The target was 6,7-dimethyl-8-ribityllumazine synthase from Bacteroidota.

Target sequence: MATALKNLNDYNKANFADVSDKKVGIVVAEWHNEITDVLCTGAIDTLLKHGIKKENIFRNTVPGSFELTLGAQFLALQPEIDAVICIGVVIKGDTKHDDYINHAVANGLTNVALKFNKPVAFGLVTTNNLEQALDRAGGKHGNKGVEAAAAVIGMLSF

Starting minibinder sequence: MRFEFENKFGESFSLFFEIPEDFTERDFNIFVFALHGAGALVSDNFDPEEIRESVRRQLEAAQ

Structure prediction before any mutation:
């Protein structure tokens, strides 16, 4: 077992490593941008606090969470990009529809990560309503974009 | 192959992936990292270490 990280707590310990030369791509869904913009700001602030330079953070947008896979692939195929953060929101209205979107995104993003051998972090929230999504964007349950960025910092340190 | 995960609360997810012929330790770590993100779309109750060990068991069983 040659894993540099045994659990998510190890990501925080590794955050002291020098990642200042790493380049991170962020793909952000425009769907519910009132939420995804907050998540994205949290992710960017976290990267900056850990030493990633502003000029090494690349932000692209896609219409919705369903398109995150294509956006992530565009970033990951660029040799200079070291990791990708994906940011989106899925509001549950019909369980069948929500499960389909989440499954397509999960398979697509995981395949991008394997194909390009690069960390791909999920800064996505799936909630029953807008209020719950706002809670995941800095409310009671923290900011999912911050969590995704912190996890990427951990993966970049190994 | 199909990867299946279930937590102690009965929540589950499954995904189908074709594993590369040369599946390195780095590939494994990147795969587990992505799968934990995928599980979080379903529930906050998927433990990353349990996902890691489940992937290991499922890969070994497929040999």
């Amino acid at each position: 077992m040659a894993t540099a990280l045994k659990n998510l707590n190890d990501y925080n310990k590794a955050n002291f490593a020098d990642v200042s030369d790493k380049k991170v791509g962020i793909v952000v869904a425009e769907w519910h941008n009132e939420i995804t913009d907050v998540l994205c700001t949290g992710a960017i602030d976290t990267l900056l606090k850990h030493g990633i330079k502003k000029e090494n953070i690349f932000r692209n947008t896609v219409p919705g969470s369903f398109e995150l896979t294509l956006g992530a692939q565009f970033l990951a195929l660029q040799p200079e990009i070291d990791a990708v953060i994906c940011i989106g929101v899925v509001i549950k209205g019909d369980t069948k529809h929500d499960d389909y979107i989440n499954h397509a995104v999960a398979n697509g993003l995981t395949n991008v990560a394997l194909k390009f051998n690069k960390p791909v972090a999920f800064g996505l929230v799936t909630t029953n309503n807008l209020e719950q999504a706002l809670d995941r964007a800095g409310g009671k349950h923290g900011n999912k974009g911050v969590e995704a960025a912190a996890a990427v910092i951990g993966m970049l340190s190994f | 192959m199909r990867f299946e995960f279930e937590n102690k609360f009965g929540e589950s997810f499954s995904l189908f992936f074709e594993i590369p012929e040369d599946f390195t330790e780095r590939d494994f770590n990147i795969f587990v990292f992505a799968l934990h993100g995928a599980g979080a779309l379903v529930s906050d109750n998927f433990d990353p270490e349990e996902i890691r060990e489940s992937v290991r068991r499922q890969l070994e069983a497929a040999q």

All statements about binding rest on evaluations of predicted structures, so structures and outcomes alike were computed, not measured.

Trial 1 changed binder phenylalanine 16 to aspartate, and computed binding stayed about level. In the second strand, Phe16 had only grazed target Asn107, whereas Asp16 formed a backbone hydrogen bond to it, which requires no particular side chain. The starting design was kept.

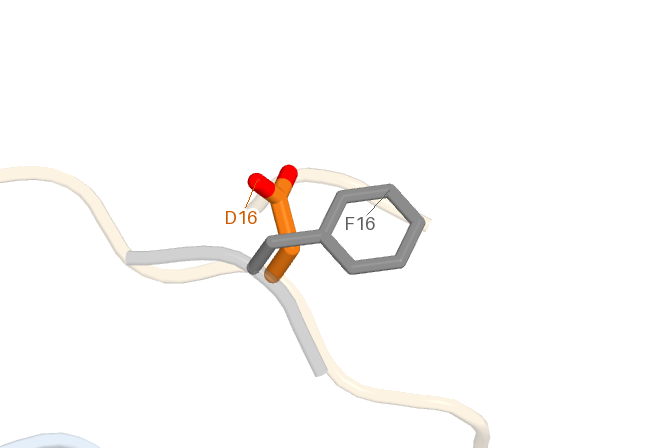
Phenylalanine 16 to aspartate, with the old side chain gray and the new one orange; target residues, blue in close-ups, were too distant to draw here. These views use one predicted model apiece and draw its polar contacts as dashes; some don't hold up in repeat predictions, and the text doesn't count them.

Trial 2 combined phenylalanine 31 to tyrosine with phenylalanine 33 to tryptophan, and the modelled interaction got much weaker. From the first helix, Phe31 had rested on target Thr110 and Leu114, and Phe33 on a nonpolar patch of Pro119, Val120, Ala121, Ala151, Val152 and Met155. The variant could not be placed reliably; either enlarged side chain may have fitted poorly.

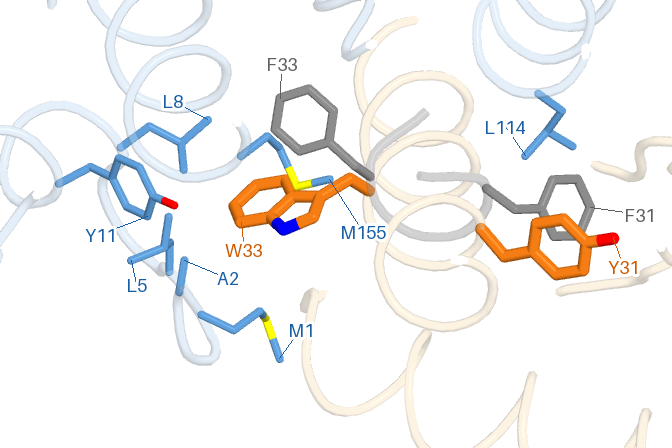
Phenylalanine 31 to tyrosine and phenylalanine 33 to tryptophan, with target residues including Leu114 and Met155.

In trial 3, arginine 26 to aspartate and isoleucine 30 to phenylalanine were together predicted to diminish binding greatly. In the first helix, Arg26 had hydrogen-bonded to target Asn117, and Ile30 had contacted Ala113, Asn117 and Lys118. Lost hydrogen bonds or crowding by the ring could have been responsible, but the new arrangement was uncertain.

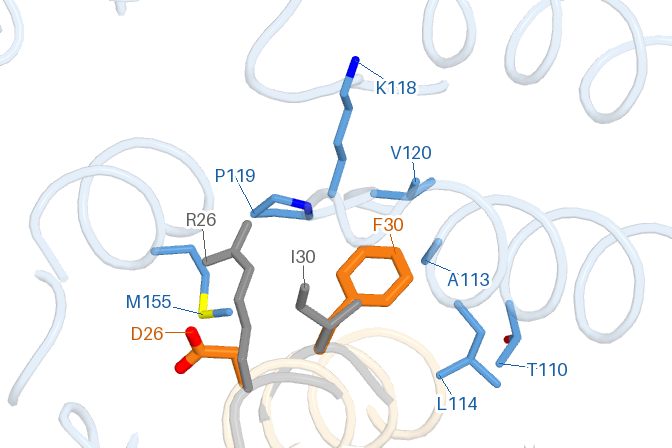
Arginine 26 to aspartate and isoleucine 30 to phenylalanine, overlaid on the earlier pose near target Ala113, Lys118 and Pro119.

Trial 4 changed alanine 34 to asparagine, and computed binding went down. This first-helix methyl group had sat against target Thr110, where a larger, polar amide was probably hard to accommodate. No dependable binding geometry emerged.

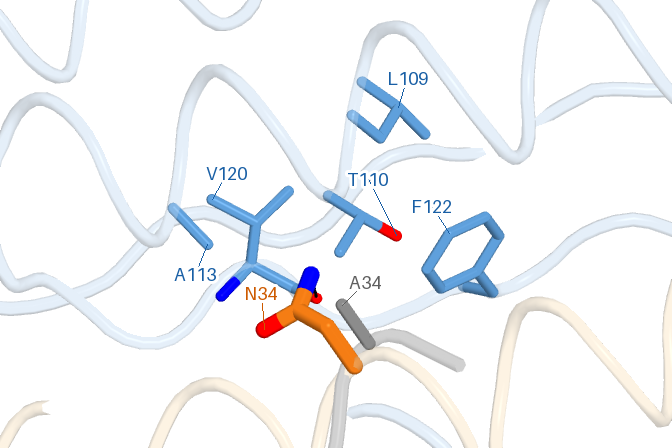
Alanine 34 to asparagine, near target Thr110, Ala113 and Phe122.

Trial 5 paired glutamate 25 to leucine with phenylalanine 33 to threonine, which was computed to be highly unfavorable. Both lay in the first helix, but Glu25 had made no lasting target contact. Removing the ring from the nonpolar patch therefore seemed the likelier cause, although neither replacement was tested alone and the binder's placement was unresolved.

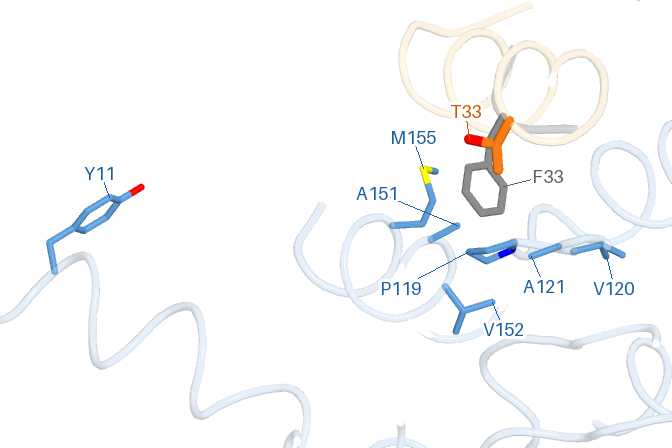
Phenylalanine 33 to threonine, near target Pro119, Val152 and Met155.

With alanine 34 to tyrosine and leucine 41 to tyrosine in trial 6, computed binding went down sharply. Ala34 had touched target Thr110, while Leu41, farther along the helix, had nestled among target Asn102, Ala106, Phe122 and Leu124. Either site may have lacked room for a phenol ring, though the modelled complex was too uncertain to tell.

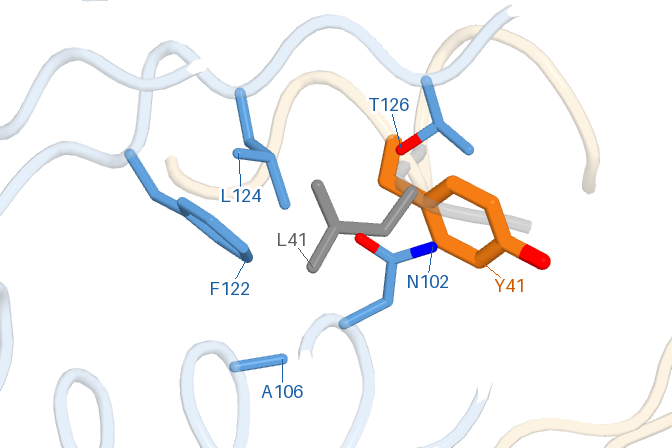
Leucine 41 to tyrosine, near target Asn102, Phe122 and Leu124.

Trial 7 introduced isoleucine 30 to glutamine and aspartate 44 to proline, and the modelled interaction became far weaker. Glutamine put a polar group at a packing position, and proline removed the loop charge that had paired with target Arg136. Either could have contributed, and the binder found no well-defined position.

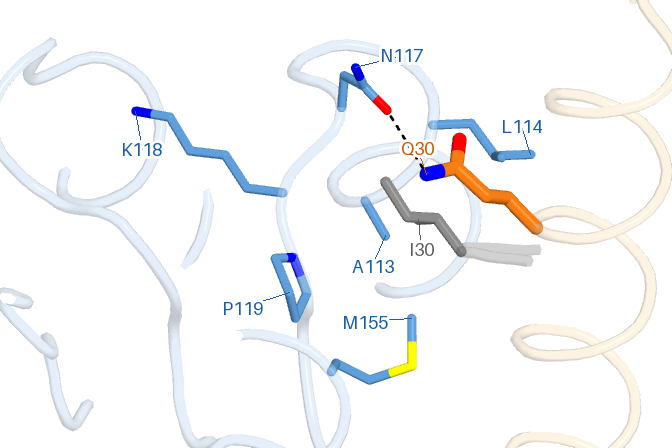
Isoleucine 30 to glutamine, near target Ala113, Asn117 and Lys118.

In trial 8, alanine 38 to lysine was predicted to diminish binding severely. Ala38 had brought the first helix against target Ala106 and Phe122. No trustworthy complex was obtained, plausibly because a long, charged side chain did not suit that close, nonpolar contact.

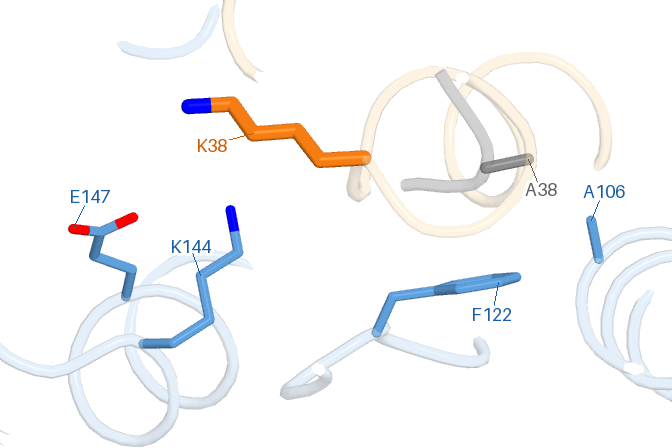
Alanine 38 to lysine, overlaid on the earlier pose with target Ala106, Phe122, Lys144 and Glu147.

In trial 9, phenylalanine 31 to leucine was predicted to boost binding greatly. Leu31 kept the contact with target Leu114 but left Thr110, and the binder shifted. Its Phe16 backbone now hydrogen-bonded to target Asn107 and Asn111, and its Phe13 reached target His103, although losses included the salt bridge from Asp44 to target Arg136. The smaller side chain may have let the second strand settle against the target helix. This variant replaced the starting design as the best design so far.

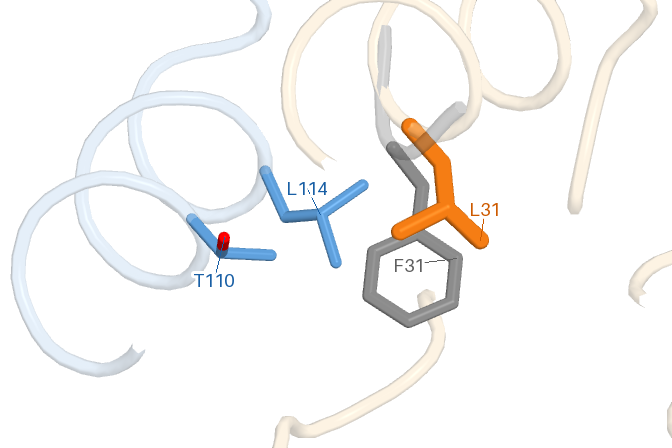
Phenylalanine 31 to leucine, with target Thr110 and Leu114.

Trial 10 added phenylalanine 16 to serine and phenylalanine 17 to tyrosine, and computed binding went down steeply. Serine could in principle have preserved the strand's backbone bonds, whereas tyrosine added a hydroxyl where Phe17 had lain against target Thr110 and Leu114. Burying that group may have been costly, but the replacements were not separated and the geometry was unreliable.

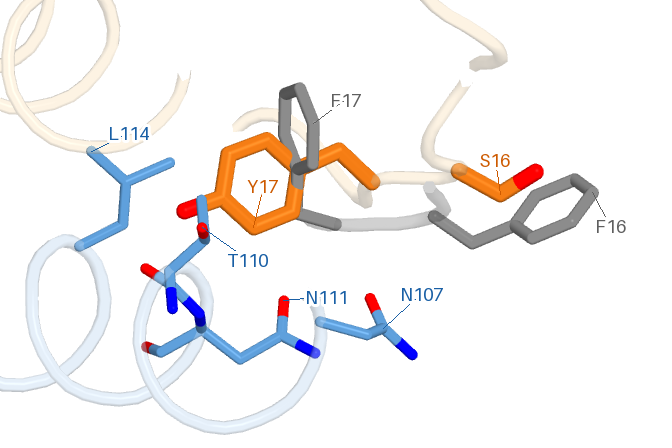
Phenylalanine 16 to serine and phenylalanine 17 to tyrosine, with target Asn107, Thr110, Asn111 and Leu114.

Glutamate 18 to aspartate, in trial 11, left the modelled interaction essentially unchanged. Both loop residues carried the same charge and only brushed target Asn111 and Leu114, so length apparently mattered little. Glu18 was retained.

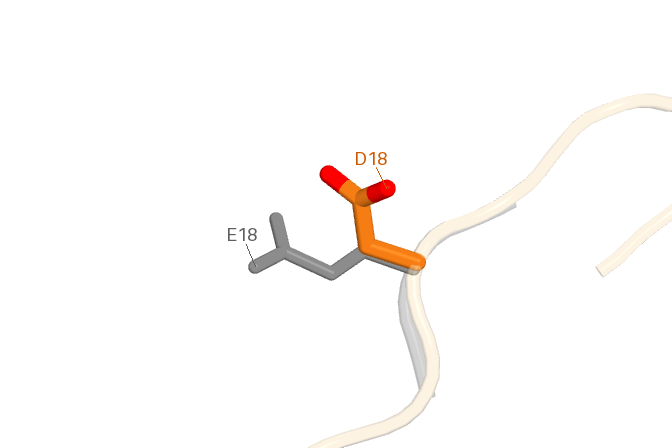
Glutamate 18 to aspartate, with no target residue near enough to draw.

Trial 12 combined aspartate 27 to serine with asparagine 29 to aspartate, and computed binding went up. In the first helix, Ser27 preserved the hydrogen bond to target Asn117, and Asp29 leaned on target Phe158, which Asn29 had scarcely reached. Binder Arg26 switched its hydrogen bonding from target Asn117 to the Met155 backbone, while binder Glu18 and Pro20 engaged target Asn111 and Leu114, respectively. Moving the negative charge may have helped seat the helix, but neither replacement could be credited alone. Both entered the best design so far.

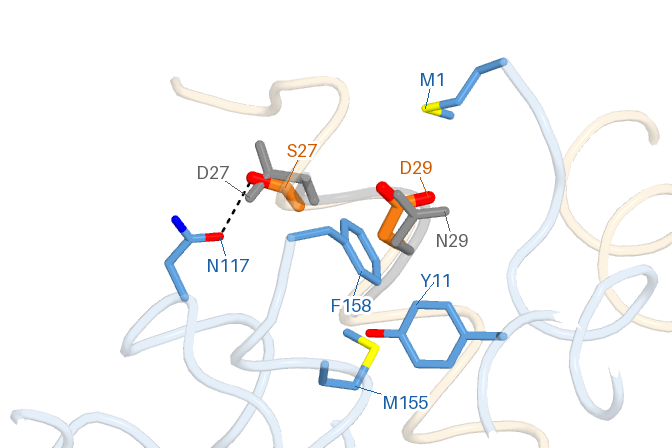
Aspartate 27 to serine and asparagine 29 to aspartate, near target Asn117, Met155 and Phe158.

Trial 13 tested phenylalanine 16 to aspartate on this new background, and the replacement was computed to be roughly neutral. The backbone hydrogen bonds to target Asn107 and Asn111 persisted, suggesting that this position acted chiefly through its main chain. Phe16 stayed.

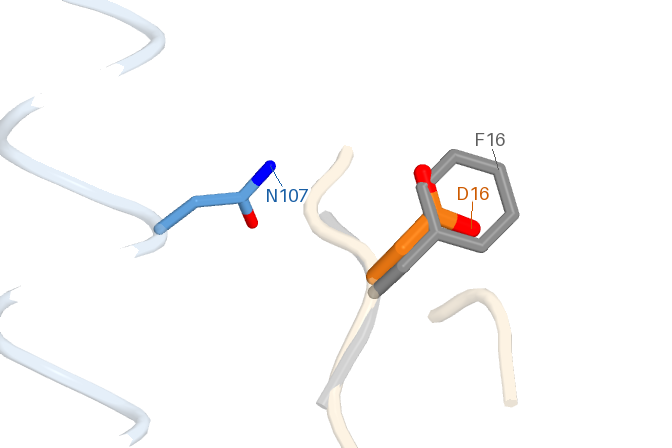
Phenylalanine 16 to aspartate, with target Asn107.

After phenylalanine 33 to methionine in trial 14, computed binding hardly moved. Methionine covered the same target patch except for Val152, so a flexible hydrophobic chain could apparently stand in for the ring. The replacement was not carried forward.

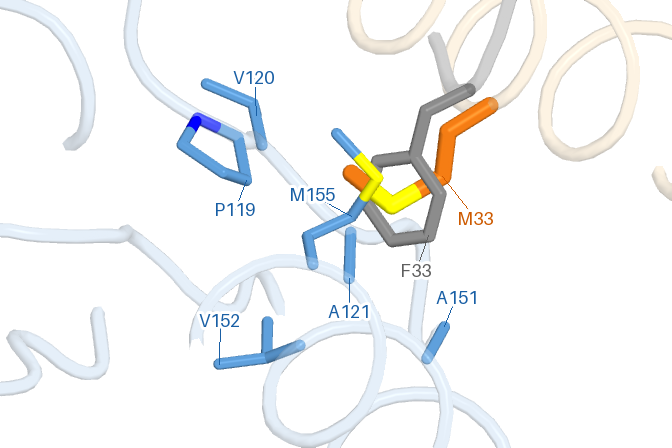
Phenylalanine 33 to methionine, near target Pro119, Ala121, Val152 and Met155.

Trial 15 changed leucine 15 to phenylalanine, which was computed to be strongly unfavorable. Both side chains reached from the second strand to target Ala106 and Asn107, while binder Ile30 lost touch with target Pro119. The ring may have been too bulky, but the contacts did not explain so large an effect.

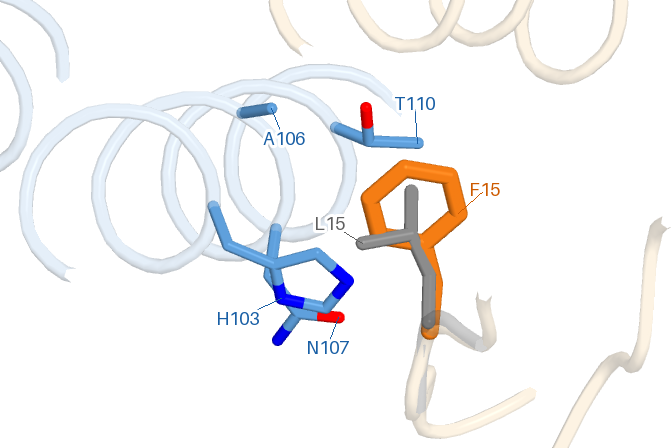
Leucine 15 to phenylalanine, with target His103, Ala106, Asn107 and Thr110.

With isoleucine 30 to leucine in trial 16, the modelled interaction got much weaker. Leu30 still met target Asn117, Lys118 and Pro119 but traded Ala113 for Met155, and binder Pro20 came away from target Leu114. Because the two side chains are isomers, the loss probably reflected shape, with isoleucine's branch near the backbone fitting better.

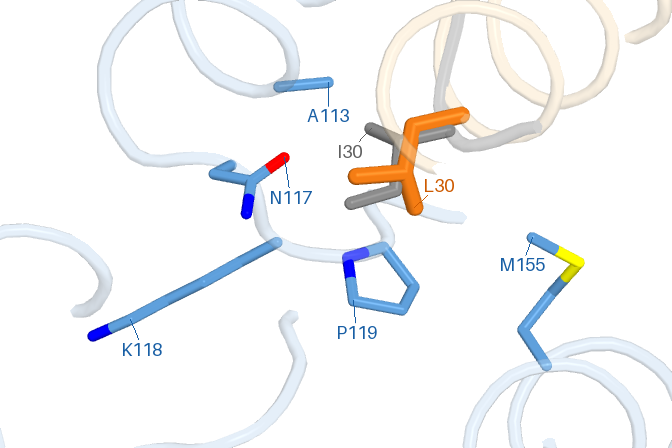
Isoleucine 30 to leucine, near target Ala113, Pro119 and Met155.

In trial 17, leucine 35 to asparagine sent computed binding down sharply. Leu35, in the first helix, had only skimmed target Thr110, and Asn35 made no persistent target contact, so direct interactions explained little. Binder Pro20, Arg26 and Ala38 each lost a contact, suggesting that asparagine, polar and a poor helix former, may have disturbed the binder's own packing.

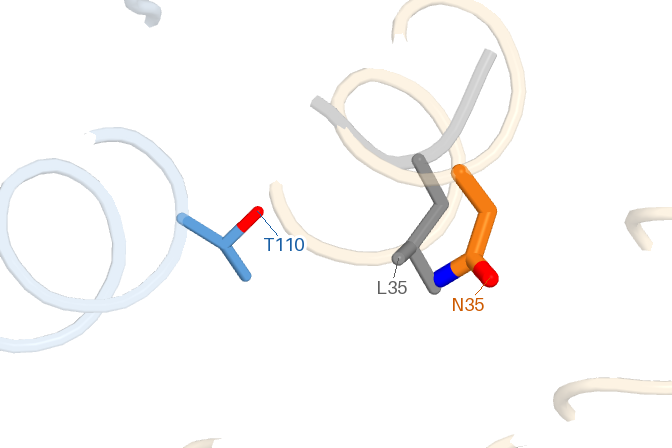
Leucine 35 to asparagine, with target Thr110.

The best design overall came from trial 12 and was predicted to bind far better than the start, with a confidently modelled interface. It carried phenylalanine 31 to leucine, aspartate 27 to serine and asparagine 29 to aspartate.

Final sequence: MRFEFENKFGESFSLFFEIPEDFTERSFDILVFALHGAGALVSDNFDPEEIRESVRRQLEAAQ

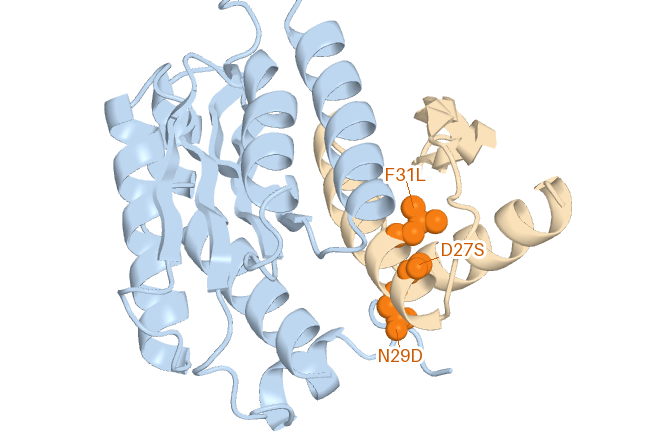
The final complex, with the target pale blue, the binder pale orange and side chains differing from the start as orange spheres.

The predictions favored a binder with a closely fitted hydrophobic helix face: isoleucine at 30 against target Ala113 and Pro119, leucine at 31 against Leu114, phenylalanine or methionine at 33 on the patch around Ala121 and Met155, and small alanines at 34 and 38. Binder Leu41 extended this face, and Leu35 probably supported it. Alongside, the strand supplied nonpolar Leu15 and Phe17, plus backbone hydrogen bonds from position 16, which tolerated aspartate. Ser27 and Asp29 were favored as a pair, near target Asn117 and Phe158. Single replacements argued against phenylalanine at binder positions 15 and 31, leucine at 30, asparagine at 34 or 35, and lysine at 38. Tyrosine at 17 or 41 and tryptophan or threonine at 33 also looked unpromising, but were tested only alongside other replacements.